Interviewer: The target is a DUF402 domain-containing protein from Actinomycetes: MGTVITPQLVDVVDTFTAVRSYSSGVTRHLTTCQVERWGLRMECPTPEDPFADSEVTWLIPDLGLRLTHQRPRSRHGRVAPSTLTAVHVQRDTRSWRTTDLLLGLAVPGGTTARIVRSEEFAAAVAGRVLRPGDADLALRTVHRTLEEISHFRHDVNAWLNHLDIYDVWPPL

The starting minibinder is: MSKKEIKILVKLLEKYIKKNMPKEPADEIIFLARLLEKVSPTGIDPSPFLKVLKYYTKKAIKKYKKEEQ

A model of the two together, with the target as the first chain:
Amino acid sequence: MGTVITPQLVDVVDTFTAVRSYSSGVTRHLTTCQVERWGLRMECPTPEDPFADSEVTWLIPDLGLRLTHQRPRSRHGRVAPSTLTAVHVQRDTRSWRTTDLLLGLAVPGGTTARIVRSEEFAAAVAGRVLRPGDADLALRTVHRTLEEISHFRHDVNAWLNHLDIYDVWPPL
Amino acid sequence: MSKKEIKILVKLLEKYIKKNMPKEPADEIIFLARLLEKVSPTGIDPSPFLKVLKYYTKKAIKKYKKEEQ
């Protein structure tokens, strides 16, 4: 009998009701929930965040990635850099289940992408929280993604446009 | 930073890893993960360090599976 992974940050999006539910019990009503040929585009207000008005998420299962971008509350306000996070997506007609694999990239635009959450990832592996297969997947996904965006001079939009995924990443 | 300066810095980082790598597998991956976060902003290509992290992650997982027997 295999070791059961302690629950990671898992969320389920019900595309019919536009509700995103987290394993913590938190639910969010999405202002945008659009199934696209490449994945899922969603947006949710972030009233509790002093700097971000909303968060846009692009879930791209074929790339194993979740992309997030924060819209600033003021025109000149600063928010956290956009990120690409390794994920595992299980989908059916109505619901999309995303398991956060922790490891990711910050893509501030105009500079080299940074590896982020690597210490959290390492701790999860060391603590046996992350399944061996998921740890391998996270590493392969981030490595491949970094190589691919490097061919586009770390311009994530150019990379995604090459894959016919448009309007995903407007830079600030 | 020039390409020549980047190559010199990468060699110094490799020596630093060899000198300071912890002995226990769990500490190895945490050490490498911390180094990787520090290297990323410098403009150095982090891909070789990510490959090293991948190798030591597999090493740690194999040890954990043996301990479960």
């Amino acid at each position: 009998m295999g070791t059961v992974i302690t629950p990671q940050l898992v969320d389920v999006v019900d595309t019919f009701t536009a509700v995103r539910s987290y394993s913590s019990g938190v639910t969010r009503h999405l202002t945008t929930c659009q199934v696209e040929r490449w994945g899922l585009r969603m947006e949710c207000p972030t009233p509790e965040d002093p700097f971000a008005d909303s968060e846009v998420t692009w879930l791209i299962p074929d790339l194993g990635l979740r992309l997030t971008h924060q819209r600033p509350r003021s025109r000149h306000g600063r928010v956290a850099p956009s990120t690409l996070t390794a994920v595992h997506v299980q989908r059916d007609t109505r619901s999309w289940r995303t398991t956060d694999l922790l490891l990711g990239l910050a893509v501030p635009g105009g500079t080299t992408a940074r590896i982020v959450r690597s210490e959290e990832f390492a701790a999860a592996v060391a603590g046996r929280v992350l399944r061996p297969g998921d740890a391998d997947l996270a590493l392969r996904t981030v490595h491949r993604t970094l190589e691919e965006i490097s061919h586009f001079r770390h311009d994530v939009n150019a990379w995604l446009n090459h894959l016919d995924i448009y309007d995903v990443w407007p830079p600030l | 930073m020039s390409k020549k300066e980047i190559k010199i810095l990468v060699k110094l980082l490799e020596k630093y890893i060899k000198k300071n790598m912890p002995k226990e597998p769990a500490d190895e991956i945490i050490f490498l993960a911390r180094l990787l976060e520090k290297v990323s902003p410098t403009g150095i290509d982090p891909s070789p360090f990510l490959k090293v992290l991948k190798y030591y992650t597999k090493k740690a997982i194999k040890k954990y599976k043996k301990e479960e027997q």

Where do they meet?

Designer: Binder helices 2 and 3 cover a largely helical site. Ile29, Leu36 and Leu50 rest on a patch that includes the target's Ile115, Ala122, Val125 and Val142, while Glu37 hydrogen-bonds around its Ser118. Throughout, residues numbered above 100 are the target's. All structures and outcomes here are computed predictions, and real binding may differ.

Interviewer: What happens with glutamate 37 to leucine plus leucine 50 to lysine?

Designer: Predicted affinity decreases sharply. The candidate cannot be placed reliably, so the reasons are inferred: leucine cannot make Glu37's hydrogen bonds, and lysine brings a charge to where Leu50 meets Ile115, Val142 and His143.

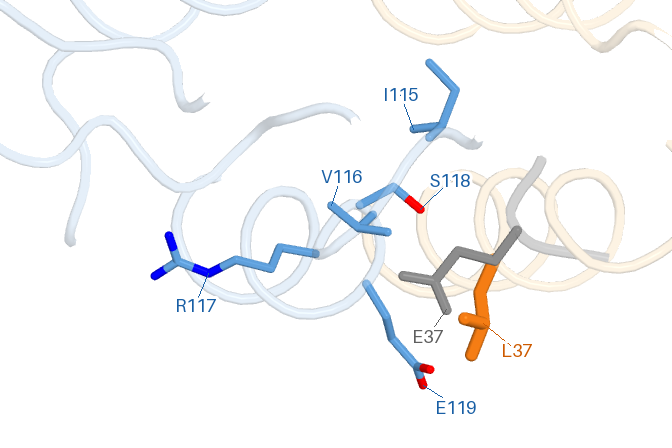
Glutamate 37 to leucine, overlaid on the earlier pose beside target Ile115 to Glu119, with the old side chain gray, the new orange and target residues blue. In every panel, a dashed line is a polar contact in that particular model; the text counts only contacts that most of the models share.

Interviewer: And proline 41 to glutamate with tyrosine 64 to tryptophan?

Designer: This candidate is predicted to bind far better and becomes the baseline. Position 41 only grazes Arg114 either way. Tryptophan gives up tyrosine's hydrogen bond to the Ala126 backbone but lies against Val125 and Ala126 as well as Arg128. Its broader ring may bury more nonpolar surface, though either substitution could be responsible.

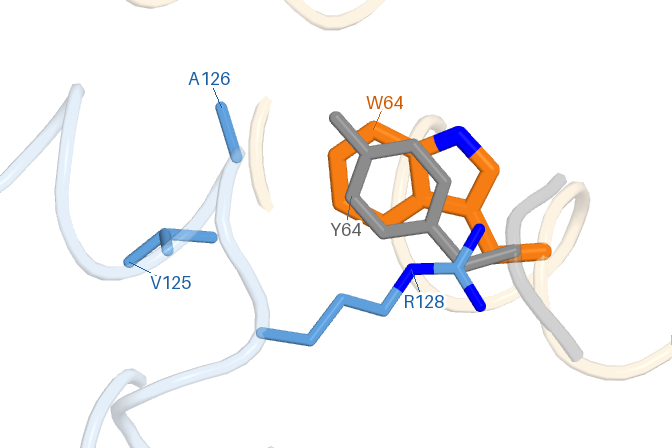
Tyrosine 64 to tryptophan, with target Val125, Ala126 and Arg128.

Interviewer: Glutamate 37 to serine, with lysine 54 to asparagine?

Designer: Predicted affinity is about the same, so the baseline stays. Serine loses the hydrogen bonds to Ser118, while Asn54 still touches Leu139. A new salt bridge from binder Lys58 to Asp136 may compensate.

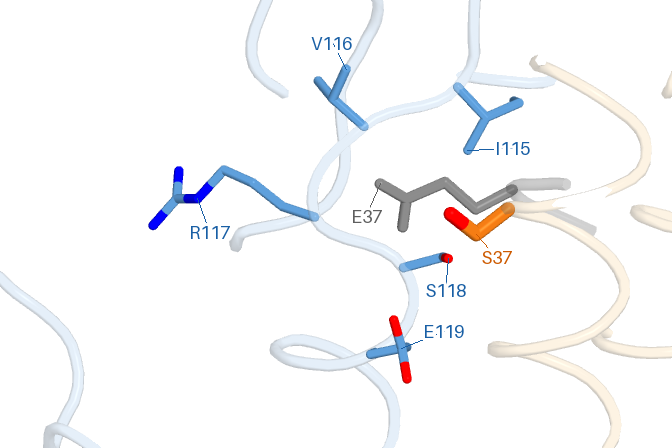
Glutamate 37 to serine, with target Ile115 to Glu119.

Interviewer: Lysine 51 to asparagine?

Designer: Modelled binding hardly changes. Packing against His143 gives way to a hydrogen bond with it, apparently an even trade.

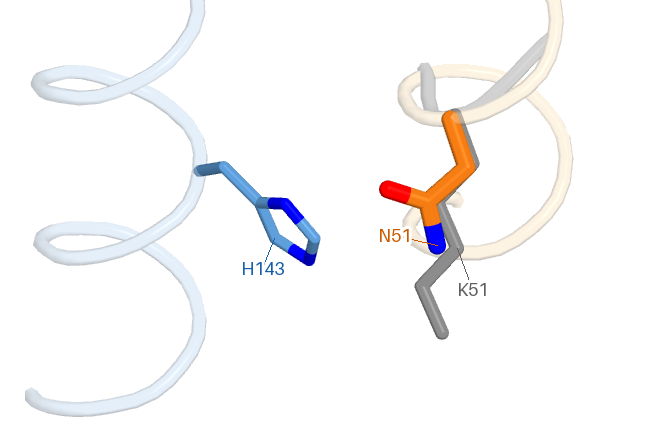
Lysine 51 to asparagine, with target His143.

Interviewer: What about isoleucine 29 to valine?

Designer: That is predicted to weaken binding, so isoleucine stays. Ile29 reaches Ala122, Val125 and Ala126, whereas valine, one carbon smaller, keeps only Ala122. Other binder residues pick up contacts there, seemingly without making up the loss.

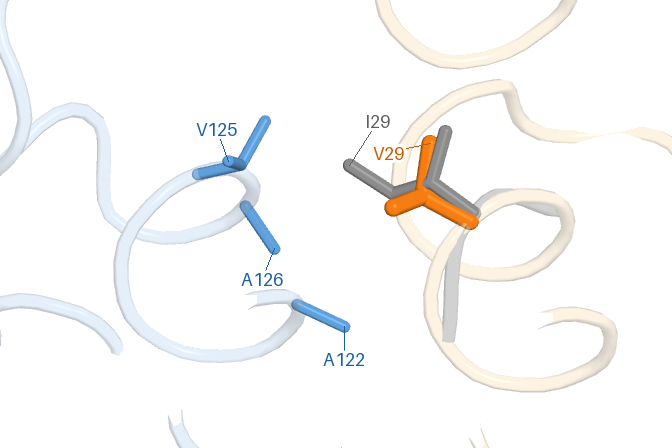
Isoleucine 29 to valine, with target Ala122, Val125 and Ala126.

Interviewer: Glutamate 28 to glutamine, with serine 47 to alanine?

Designer: Expected affinity holds steady. Position 28 has no consistent target contact in either form. Ser47 skims His143 and Leu146, and alanine skims only Leu146, so little changes at the interface.

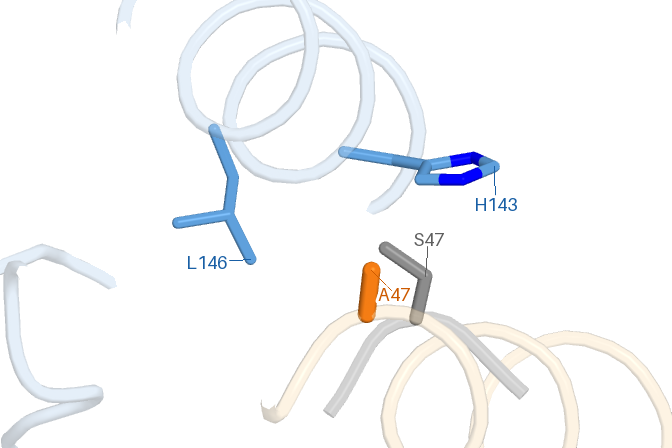
Serine 47 to alanine, with target His143 and Leu146.

Interviewer: Proline 46 to alanine?

Designer: It is predicted to bind about as well. Proline sits against Ile115 and Leu146, while alanine scarcely reaches Leu146, suggesting that this packing is dispensable.

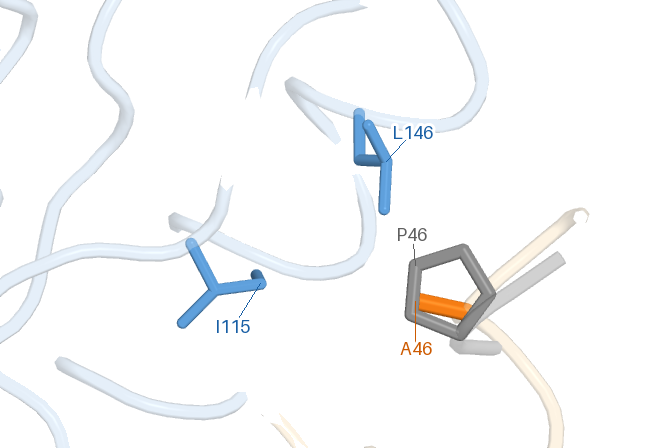
Proline 46 to alanine, with target Ile115 and Leu146.

Interviewer: Leucine 36 to valine together with leucine 50 to threonine?

Designer: The pair is expected to reduce affinity greatly and is dropped. Val36 still meets Ile115, but Thr50 replaces packing against Val142 and His143 with a hydrogen bond to His143. Binder Ile29 also loses Val125. The smaller side chains probably cover the hydrophobic patch poorly, though their effects cannot be separated.

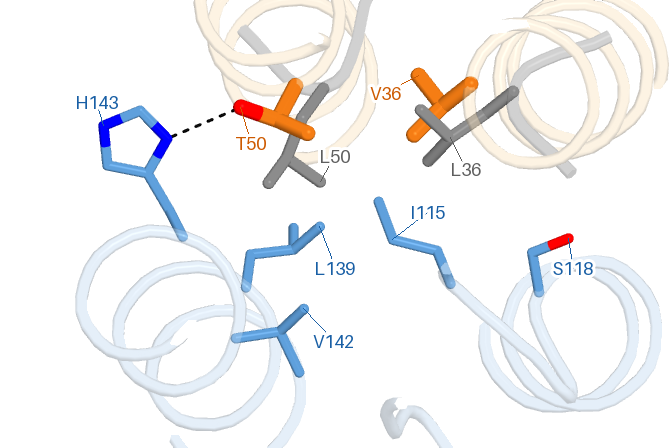
Leucine 50 to threonine and leucine 36 to valine, with target Ile115, Ser118, Leu139, Val142 and His143.

Interviewer: Glutamate 41 to lysine?

Designer: Predicted binding is essentially unchanged, although lysine settles against Arg114 and binder Lys58 pairs with Asp136. Tolerance of this reversal suggests that charge matters little at position 41.

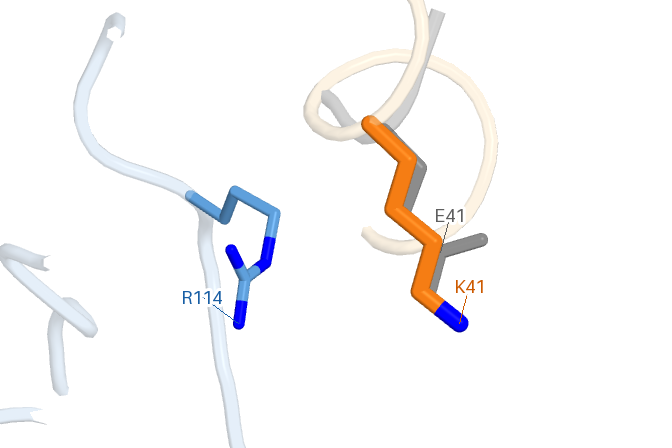
Glutamate 41 to lysine, with target Arg114.

Interviewer: Isoleucine 29 to histidine, with glutamate 37 to isoleucine?

Designer: This candidate is far less likely to bind, by the model, and no dependable pose emerges. Plausibly, polar histidine suits the Ala122, Val125 and Ala126 surface poorly, while isoleucine cannot hydrogen-bond to Ser118.

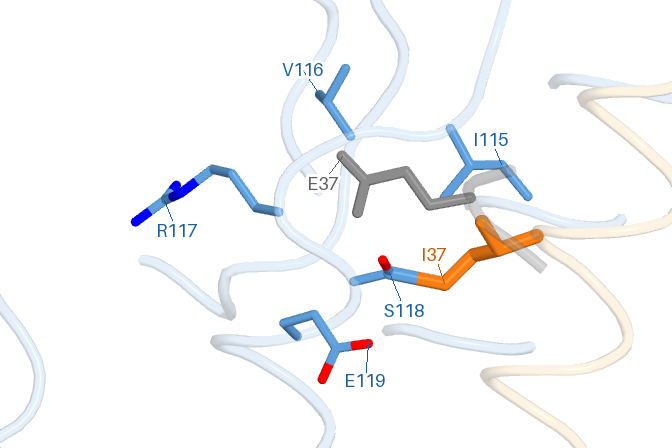
Glutamate 37 to isoleucine, with target Ile115 to Glu119.

Interviewer: Glutamate 28 to glutamine, with lysine 51 to leucine?

Designer: Predicted affinity increases, and both substitutions enter the baseline. Gln28 stays off the target, and Leu51 lies against His143 as lysine does. An uncharged, nonpolar neighbour may suit that ring, but the contacts do not establish the cause.

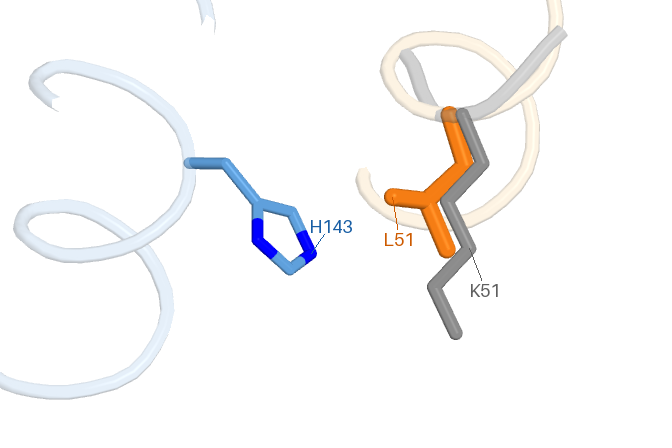
Lysine 51 to leucine, with target His143.

Interviewer: Serine 47 to proline?

Designer: This is predicted to strengthen binding and is carried forward. The binder shifts, and position 47's glancing contacts move from His143, Leu146 and Glu147 to Glu147, Ser150 and His151. Binder Ile29 trades Ala126 for Phe121 and Leu139, Ile30 gains Val125, and Ala33 loses its hydrogen bond and packing with Ser118. Proline's rigid backbone may favor this new seating, since the residue itself touches so little.

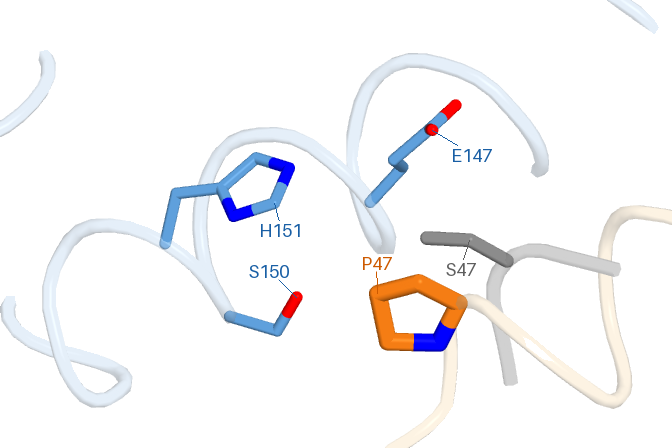
Serine 47 to proline, with the old binder overlaid on the new pose beside target Glu147, Ser150 and His151.

Interviewer: Alanine 26 to glutamate, plus glutamate 37 to threonine?

Designer: Modelled affinity stays level. Glu26 turns a faint contact with Arg128 into a salt bridge. Thr37 keeps Ile115 and a hydrogen bond to Ser118, but loses Val116 and the bond to the Ser118 backbone. Gain and loss may cancel.

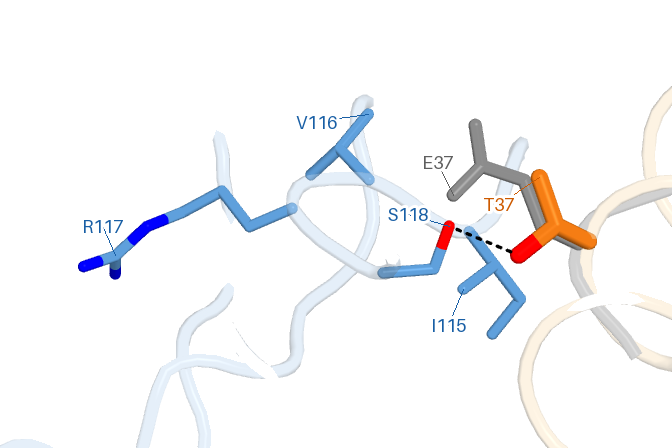
Glutamate 37 to threonine, with target Ile115 to Ser118.

Interviewer: Arginine 34 to leucine?

Designer: No real change in affinity is expected. The salt bridge to Glu119 disappears, but leucine nestles against Ser118, Glu119 and Ala122, perhaps making up for it.

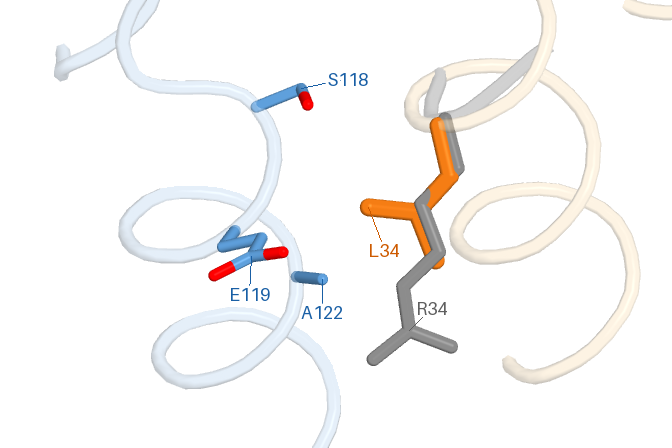
Arginine 34 to leucine, with target Ser118, Glu119 and Ala122.

Interviewer: Glutamate 68 to aspartate?

Designer: The candidate is predicted to bind similarly. Near the binder's end, the shorter acid preserves both the charge and the contact with Pro132.

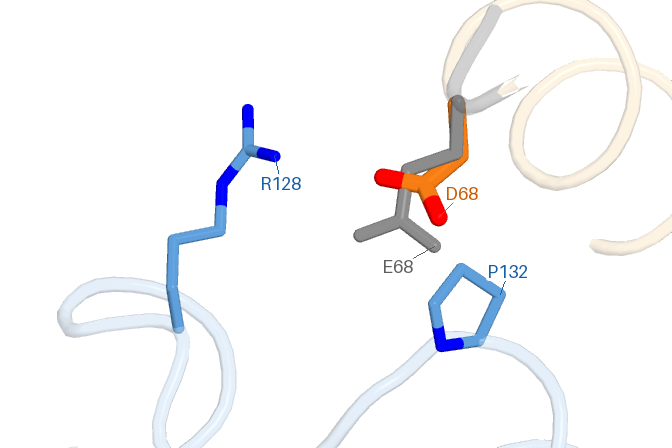
Glutamate 68 to aspartate, with target Arg128 and Pro132.

Interviewer: Glutamate 41 to aspartate?

Designer: Predicted affinity barely moves. Both acids merely brush Arg114, as fits a peripheral position.

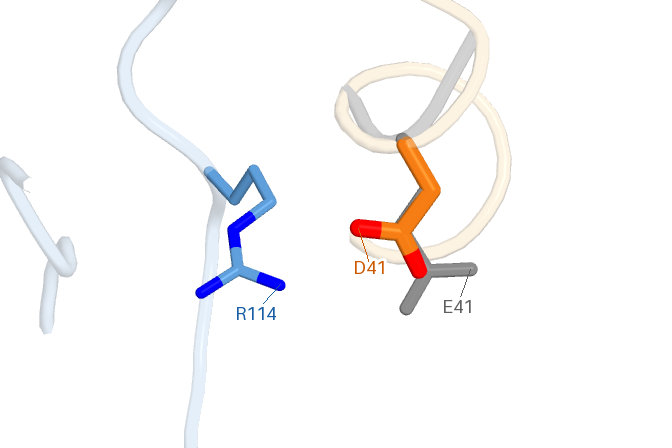
Glutamate 41 to aspartate, with target Arg114.

Interviewer: Threonine 57 to tyrosine?

Designer: Computed binding is much the same. Tyrosine keeps Leu139 and His143 and adds Arg140, but binder Lys54 loses His143 and its salt bridge to Glu147, possibly offsetting the gain.

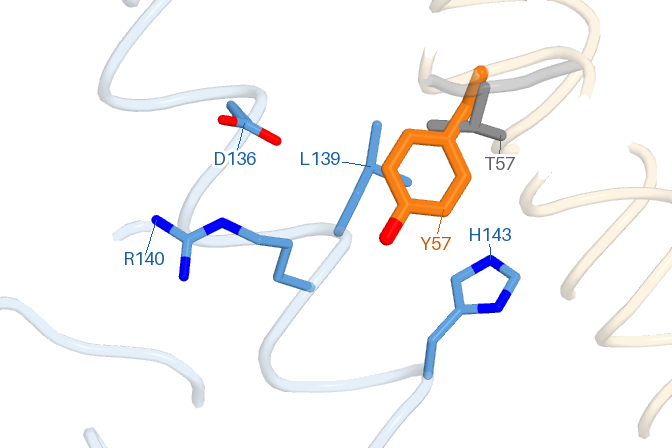
Threonine 57 to tyrosine, with target Asp136, Leu139, Arg140 and His143.

Interviewer: Arginine 34 to leucine combined with glutamate 41 to aspartate?

Designer: Expected affinity is about unchanged, as with each alone. Leu34 again exchanges the Glu119 salt bridge for broader packing. Asp41 now forms a salt bridge with Arg114, without evident benefit.

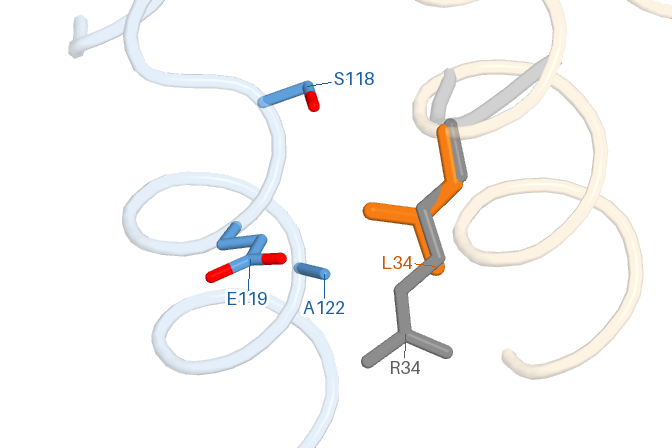
Arginine 34 to leucine, with target Ser118, Glu119 and Ala122.

Interviewer: Which candidate ranks highest overall?

Designer: The baseline carrying Gln28, Glu41, Pro47, Leu51 and Trp64: MSKKEIKILVKLLEKYIKKNMPKEPADQIIFLARLLEKVSETGIDPPPFLLVLKYYTKKAIKKWKKEEQ

It is predicted to bind far better than the start, and its interface is modelled with confidence.

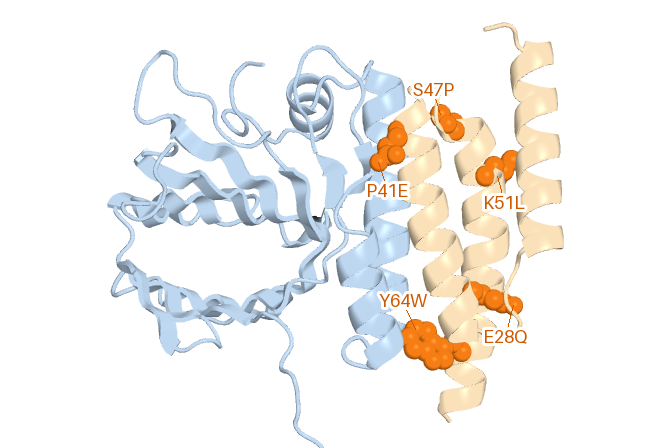
The final complex, with the target pale blue, the binder pale orange and side chains that differ from the start as orange spheres.

Interviewer: What does this target want from a binder?

Designer: The predictions favor substantial nonpolar side chains across both helices. In the final pose, binder Ile29 covers Phe121, Val125 and Leu139; Leu36 meets Ile115 and His143; Leu50 meets Leu146 and Glu147; and Trp64 spans Val125, Pro132 and Ala135. Pro47 and Leu51 also belong to the favored set. Only Ile29 and Pro47 have support from single substitutions, while the case for the others rests on pairs.

At position 37, facing Ser118, the predictions favor a polar side chain: glutamate, serine and threonine all appear acceptable. Positions 34, 41, 46, 57 and 68 tolerate change, and extra salt bridges bring no clear advantage. The model argues against shrinking Ile29 and, on paired evidence, against histidine at 29, smaller or polar replacements for Leu36 and Leu50, and hydrophobic residues at 37.